# Nanobody variants against a bacterial thioesterase superfamily protein

The nanobody covered a surface of its target, a bacterial thioesterase superfamily protein, formed by a strand, the loop that follows it and neighbouring helical segments.

Target sequence: MDNDFEIINRHLVVSKDLNFYGNLHGGVMLLWIDEAGYLYAVEKIGYANLVTVSLENVRFQNPARNGDAVVVQGRIKTVGRSSLTIQTRALVRDPEGPREIITCDITYVCLKDGKPFSYFKSPDYLQRAK

Starting nanobody: EVQLLESGGGEVQPGGSLRLSCAASGFTISDAFMSWYRQAPGKQREWVSVISEIGKALYAESVKGRFTISRDNAKNTLYLQMSSLRAEDTAVYYCTSDILTSDDPAEDTEYWGQGTLVTVKP

Backbone model:
């Protein structure tokens, strides 16, 4: 079942990304996760007017450090009529095996005119679902 | 009363095929957002496929190309045609329905069936 995870993007950790202790700042990691989740959701449903409504089950497992190449992955967890929950994770590939940095479930809601909107009715989704 | 009743599960050899059915009553499936989910023992429930009111479908990557969601409006029945089955497809499969009671998506009501077991022998 974990074979559904797809790579979304990668980030190189550089000095501007670090906290006081020299590890990737947790807020920067969350920014990367939310940005990746948004891009993944848009790719899957073909509708770009999404808002983040919740982050759940956020767990920081291990630190990332200066020079690490962080790989962000995702998969669809649930599909609603106007919402989509993406299960995300980020890892660094060490010689000893993958080091998991964070896991998080992110729920997006499709909006039109400030209200929830069924993305299955959007022209972009219909074209992509062919 | 809204009911969803899954059937068609069973044991199958790797590479085999099954068709799951979900008979709906208490509503018209052509008005509903219909989905399949599955849950393997000891695992989280995962989304498999969805078919919209207009008949367009989306699939989880692990089943894309092997599973086909469809419906027969005359029989008020949702289907999941499964082919090229693998051991990792072993799970209880659930039919779900998200029914609009108005034009407002916030008024949707979600219904679930009891599930049907699919076992792909090692």
């Amino acid at each position: 079942m974990d074979n559904d995870f797809e790579i979304i993007n990668r980030h190189l950790v550089v000095s501007k990304d670090l906290n006081f202790y020299g590890n990737l700042h947790g807020g920067v990691m969350l920014l990367w996760i939310d940005e990746a989740g948004y891009l993944y959701a848009v790719e899957k449903i073909g509708y770009a007017n999404l808002v983040t409504v919740s982050l759940e089950n956020v767990r920081f497992q291990n630190p990332a450090r200066n020079g690490d190449a962080v790989v962000v992955q995702g998969r669809i967890k649930t599909v609603g009529r106007s919402s989509l929950t993406i299960q995300t994770r980020a890892l660094v590939r060490d010689p000893e095996g993958p080091r998991e940095i964070i896991t998080c479930d992110i729920t997006y809601v499709c909006l039109k005119d400030g209200k929830p909107f069924s993305y299955f009715k959007s022209p972009d989704y219909l074209q992509r679902a062919k | 009363e809204v009911q969803l009743l899954e059937s068609g599960g069973g044991e199958v050899q790797p590479g085999g095929s099954l068709r799951l059915s979900c008979a709906a009553s208490g509503f018209t499936i052509s008005d509903a957002f219909m989905s399949w989910y599955r849950q393997a023992p000891g695992k989280q429930r995962e989304w498999v496929s969805v078919i919209s009111e207009i008949g367009k479908a989306l699939y989880a990557e692990s089943v894309k190309g092997r599973f086909t969601i469809s419906r027969d409006n005359a029989k008020n029945t949702l289907y999941l045609q499964m082919s090229s089955l693998r051991a990792e497809d072993t799970a209880v499969y659930y039919c779900t329905s998200d029914i609009l009671t108005s034009d407002d998506p916030a008024e949707d009501t979600e219904y679930w069936g009891q599930g049907t077991l699919v076992t792909v022998k090692p």

Nothing was measured in a laboratory: structures were predicted, and each effect was judged from the computed interface. Numbering ran sequentially along each chain, without an antibody scheme. All replacements were in the binder, and each candidate was built from and compared with the reference, the best design up to that point.

## The strand and loop from V79 to R81

The first candidate carried L58M + D98Y. In CDR2, L58 had grazed target K44 and Y125, while D98 in CDR3 had hydrogen-bonded through its backbone to target R81. The pair sharply lowered predicted affinity. No reliable pose emerged, so the loss could not be traced to either replacement.

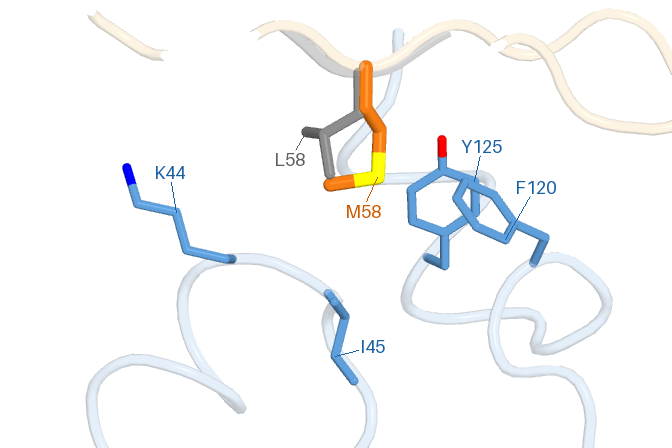
L58M overlaid on the reference pose, with the old side chain in gray, the new in orange and target K44, I45, F120 and Y125 in blue. The close-ups each come from a single predicted structure, whose polar contacts are dashed; the text follows the consensus of the predictions, so the two can differ.

F33Y + D108Y altered a CDR1 residue lying against target V79, G80, R81 and F120, and a CDR3 aspartate salt-bridged to R81. The binder was predicted to be less potent than the reference, and its placement was uncertain. Burying a hydroxyl or losing the charge pair may have been responsible.

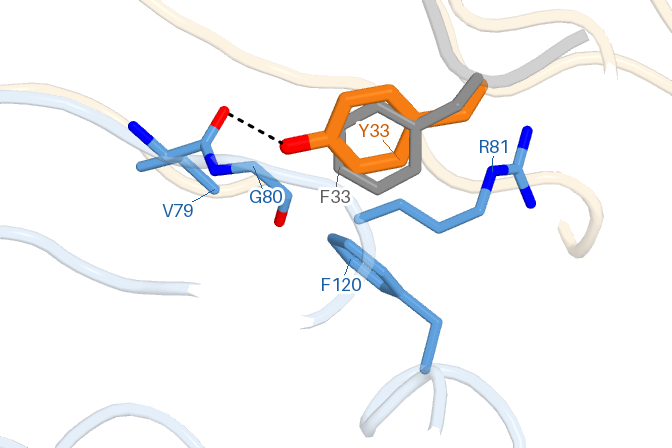
F33Y beside target V79, G80, R81 and F120.

V50P replaced a CDR2 valine that rested on target V79 and F120. Its effect on modelled binding was detrimental. No dependable complex was obtained, but proline lacks a backbone amide hydrogen and may have disturbed the strand supporting this hydrophobic contact.

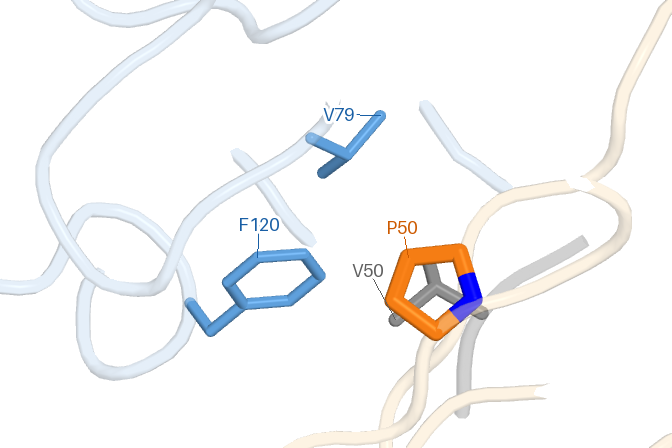
V50P with target V79 and F120.

In I54T + D98Y, a CDR2 isoleucine that brushed target F120 and L126 changed along with the aspartate bonded to R81. Predicted affinity fell, and the binding geometry was unresolved. Tyrosine at 98 had now appeared in two weaker candidates, which cast suspicion on it without isolating it.

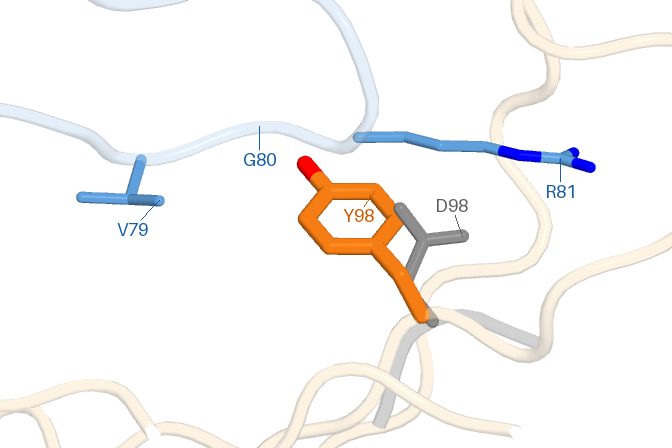
D98Y near target V79, G80 and R81.

## The hydrophobic patch at V79 and F120

V50I + D108N enlarged the valine on target V79 and F120 and neutralized an aspartate paired with R81. The candidate was computed to bind far less potently and could not be placed reliably. Crowding by the extra carbon and loss of the salt bridge were both plausible causes.

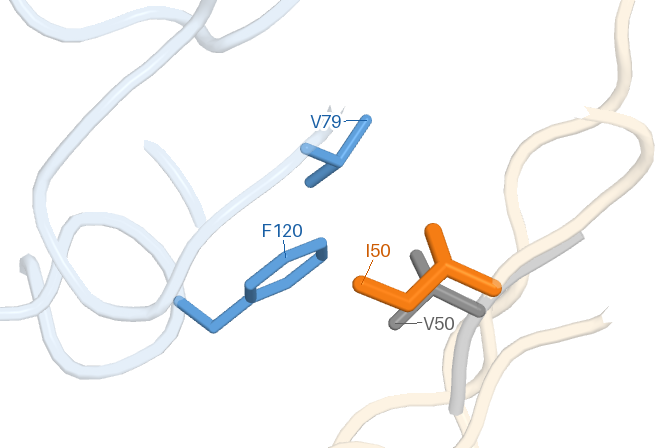
V50I facing target V79 and F120.

L58F + D98I changed the leucine loosely adjoining target K44 and Y125 and the aspartate whose backbone met R81. The predicted effect on binding was strongly detrimental. With no trustworthy pose, the contacts offered no explanation.

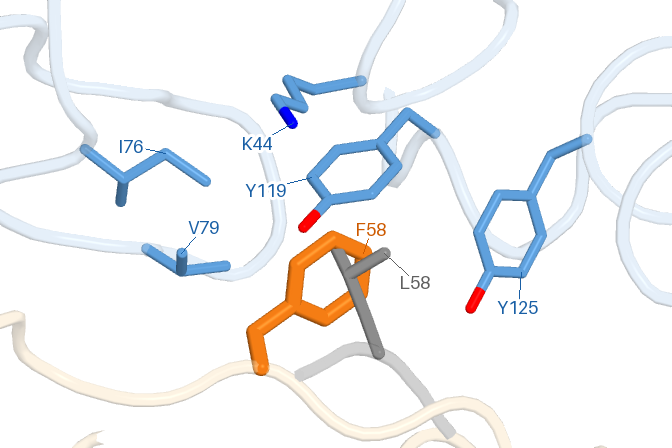
L58F among target K44, I76, V79, Y119 and Y125.

V50F put an aromatic ring where valine had contacted target V79 and F120. This alone greatly lowered computed affinity and left the pose uncertain. Together with the proline and isoleucine candidates, it suggested a tight site where size and shape mattered more than added hydrophobicity.

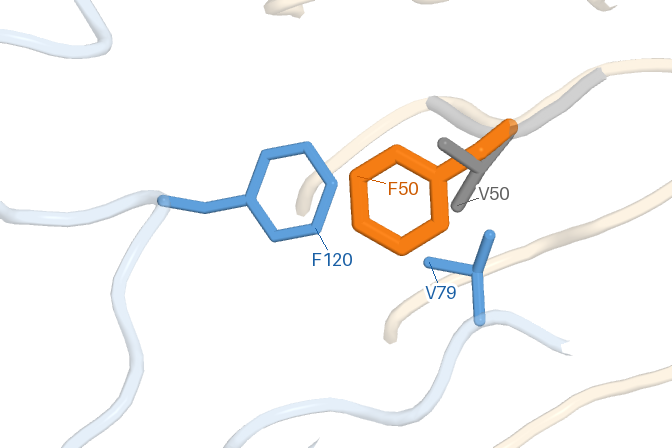
V50F overlaid on the reference pose beside target V79 and F120.

S52M + I54W enlarged two CDR2 residues: S52, which lay against target F120, and I54, which skimmed F120 and L126. The binder was expected to be much less potent. No clear arrangement was predicted, perhaps because the loop had too little room for the added bulk.

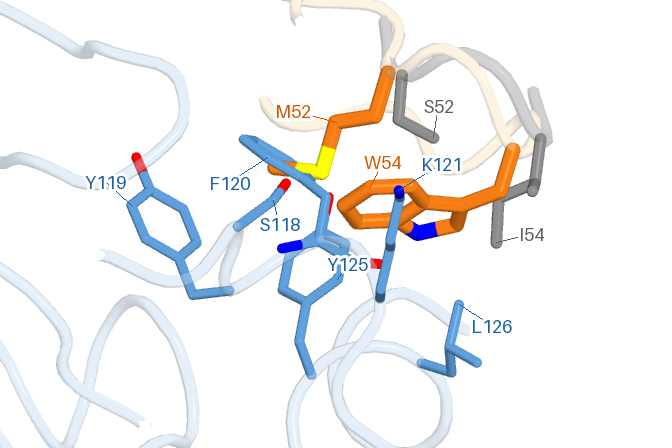
S52M + I54W overlaid on the reference pose near target S118 to K121, Y125 and L126.

F33L exchanged the ring contacting target V79, G80, R81 and F120 for a smaller aliphatic side chain. Its effect on predicted binding was favorable, and it became the reference. Leucine kept the same partners, while binder L58, D98 and P105 gained packing against target F120, R81 and P116, respectively. The smaller residue probably let the surrounding surfaces settle closer together.

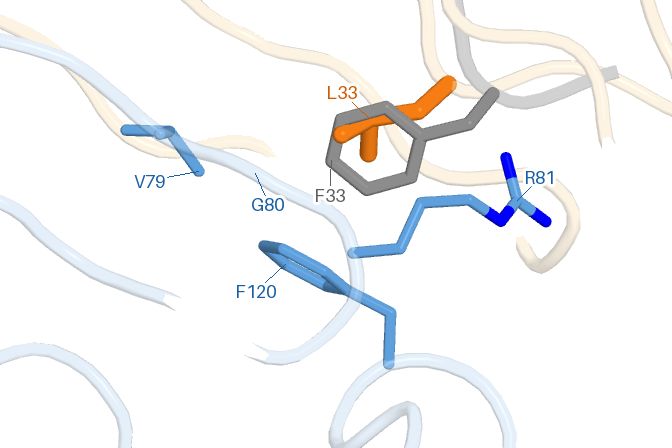
F33L against target V79, G80, R81 and F120.

## The surroundings of R81

E53Y + D98E removed a CDR2 carboxylate salt-bridged to target R81 and lengthened D98, which both bonded to and leaned on that arginine. Predicted affinity dropped steeply against the L33 reference. The pose was unreliable; loss of the salt bridge was a likely contributor, although the longer acid may also have fitted poorly.

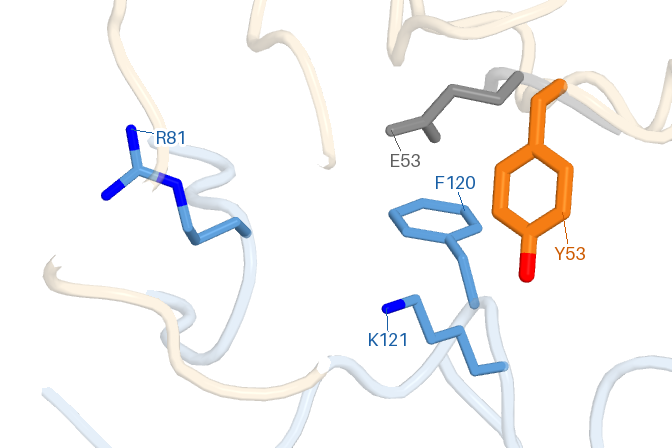
E53Y with target R81, F120 and K121.

D98L + T109I made two CDR3 positions hydrophobic. D98 had engaged target R81, whereas T109 had no consistent target partner. In the prediction, the pair rendered the binder far less potent, with no settled pose. A nonpolar residue at 98 may have suited the polar groups of the target loop poorly.

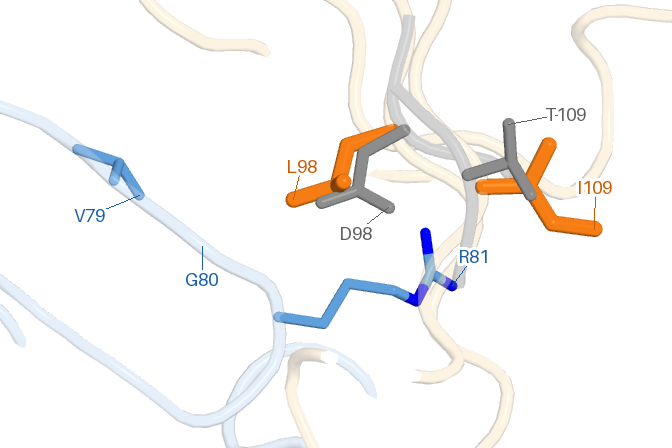
D98L + T109I overlaid on the reference pose, with target V79, G80 and R81.

L33F + E53R restored phenylalanine where leucine met target V79, G80, R81 and F120, and reversed the charge of a partner of R81. The computed effect was severely detrimental, and no convincing complex formed. The reversion presumably surrendered the leucine's advantage, while R53 may have repelled target R81.

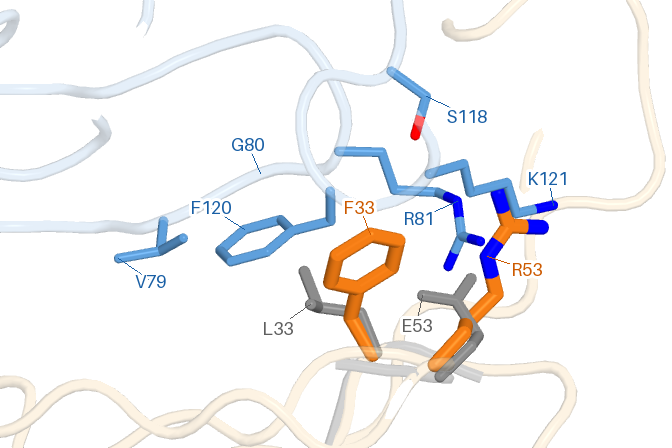
L33F + E53R overlaid on the reference pose near target V79 to R81, S118, F120 and K121.

D31L + A106E changed two marginal contacts, those of CDR1 D31 with target R81 and CDR3 A106 with target P116. The pair lowered modelled affinity substantially. The new pose was indeterminate, and such light original contacts did not explain so large a loss.

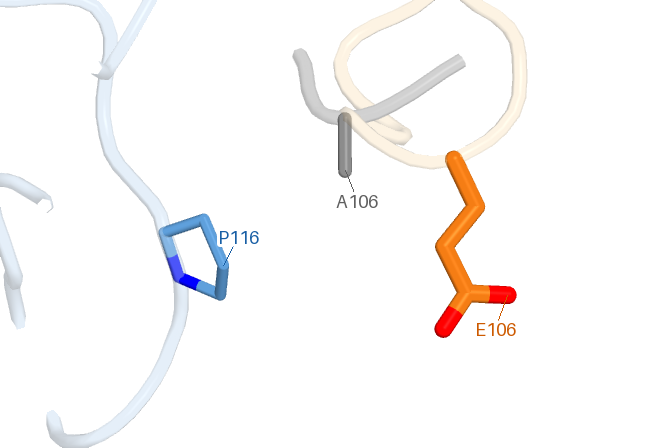
A106E next to target P116.

I54D + L100E introduced acids at I54, on the fringe of target F120 and L126, and at CDR3 L100, which lay along R81. The binder was predicted to be more potent, and both replacements joined F33L in the reference. E100 preserved the packing and added a salt bridge to R81, while D54 only grazed F120. The new charge pair was the likelier cause, though neither replacement was tested alone.

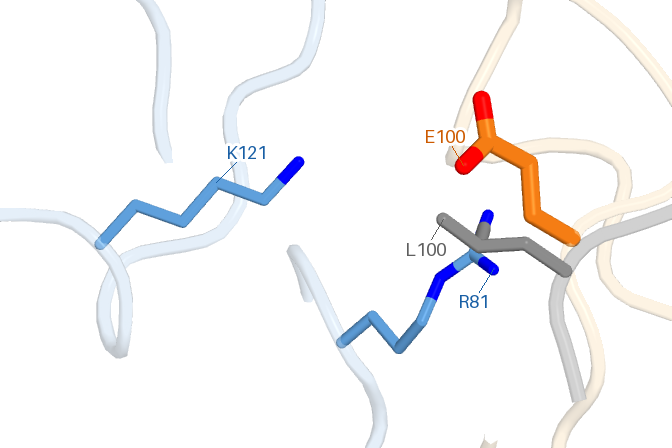
L100E with target R81 and K121.

## The V79 backbone and the rim at Q127

A57Y + D98R replaced a CDR2 alanine that scarcely reached target Y125 and an aspartate that, in this reference, only brushed G80 and R81. The effect on computed binding was favorable, and both were carried forward. Y57 lay against target Q127 and hydrogen-bonded to it through its own backbone. R98 bonded to the backbone of target V79 and rested on G80. Arginine's reach and hydrogen-bond donors may have suited this spot despite the nearby positive charge, but its share of the gain was unresolved.

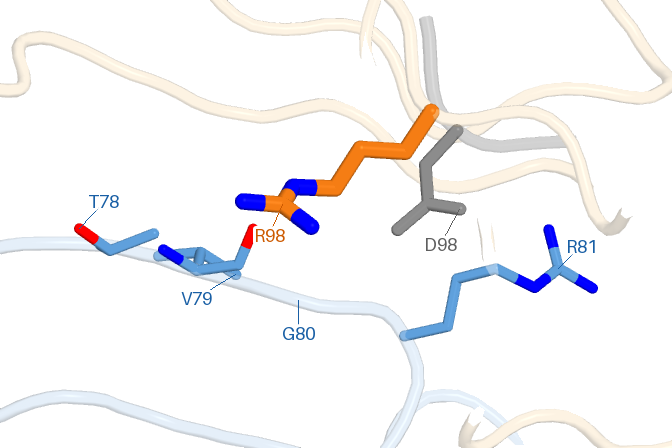
D98R alongside target T78, V79, G80 and R81.

Y57Q + R98W changed the tyrosine on target Q127 and the arginine on V79 and G80. Predicted affinity fell markedly. Q57 lost Q127 and merely skimmed L126. W98 retained a bond to the V79 backbone and contacted G80 and R81, and binder Y37 gained contact with target T78. The lost rim contact was therefore the more visible explanation, although tryptophan could also have carried a cost.

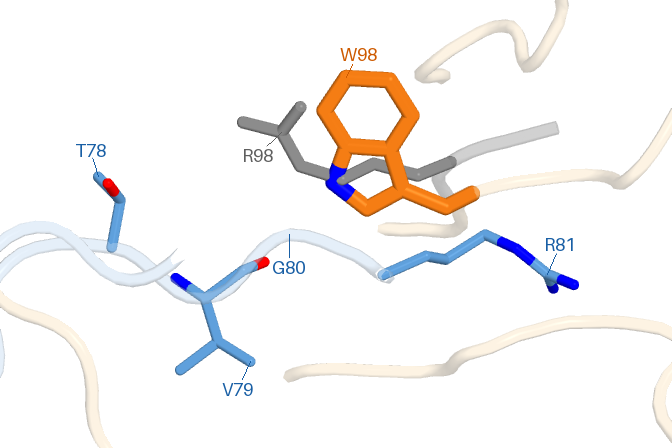
R98W alongside target T78, V79, G80 and R81.

L33S + Y57S shortened the leucine on target V79, G80, R81 and F120 and the tyrosine on Q127. The binder was expected to be less potent than the reference. S33 kept only F120, S57 made just a glancing contact with L126, and binder K56 lost its bond to the F120 backbone. Binder E100 gained a salt bridge to target K121 and binder P105 met target S82, but these apparently did not offset the lost packing.

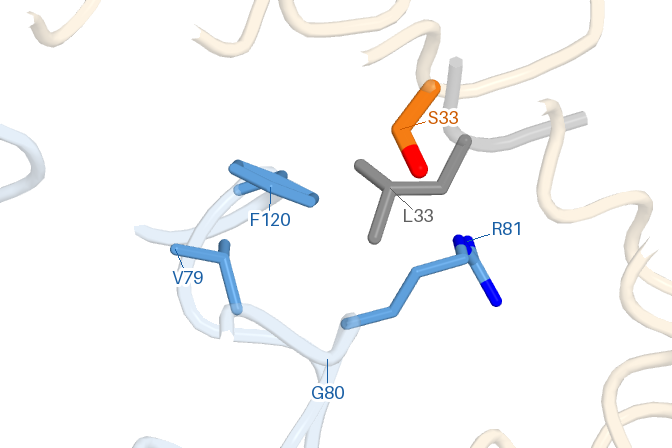
L33S with target V79, G80, R81 and F120.

## The interface as a whole

The best design in the series carried F33L + I54D + A57Y + D98R + L100E. Its interface was modelled with confidence, and its predicted binding ranked far above that of the starting nanobody.

Final nanobody: EVQLLESGGGEVQPGGSLRLSCAASGFTISDALMSWYRQAPGKQREWVSVISEDGKYLYAESVKGRFTISRDNAKNTLYLQMSSLRAEDTAVYYCTSRIETSDDPAEDTEYWGQGTLVTVKP

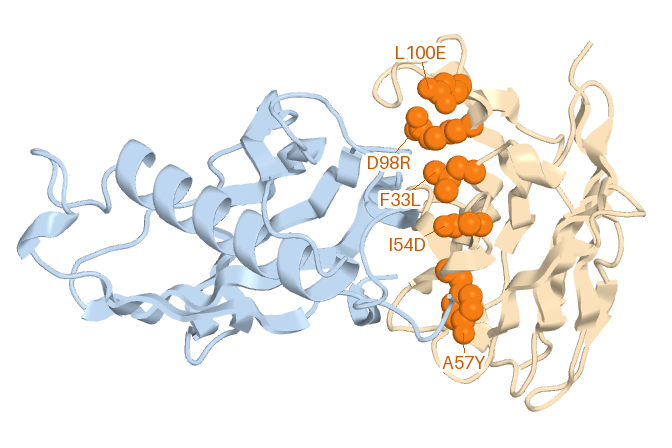
The final complex, with the target in pale blue, the binder in pale orange and side chains that differ from the start as orange spheres.

The predictions favored closely fitting hydrophobic residues over target V79 and F120. In the binder, this meant leucine at 33, the only gain isolated by a single replacement, and valine at 50, flanked by framework W47 on target I76 and V79 and a small S52 on F120. Around target R81, they favored acidic binder residues: E53 and E100 formed salt bridges, and D108 lay against the arginine. Tyrosine at 57 and arginine at 98 were favored as a pair, reaching target Q127 and the V79 backbone. Framework E46, E61 and S62 added polar contacts with target R75, K44 and D4, respectively, but were never varied.

The predictions argued most directly against proline or phenylalanine at binder position 50. On the weaker evidence of paired replacements, they also disfavored tyrosine or serine at 33, added bulk at 52 and 54, loss of the acids at 53 or 108, glutamine or serine in place of Y57, and hydrophobic or aromatic side chains at 98.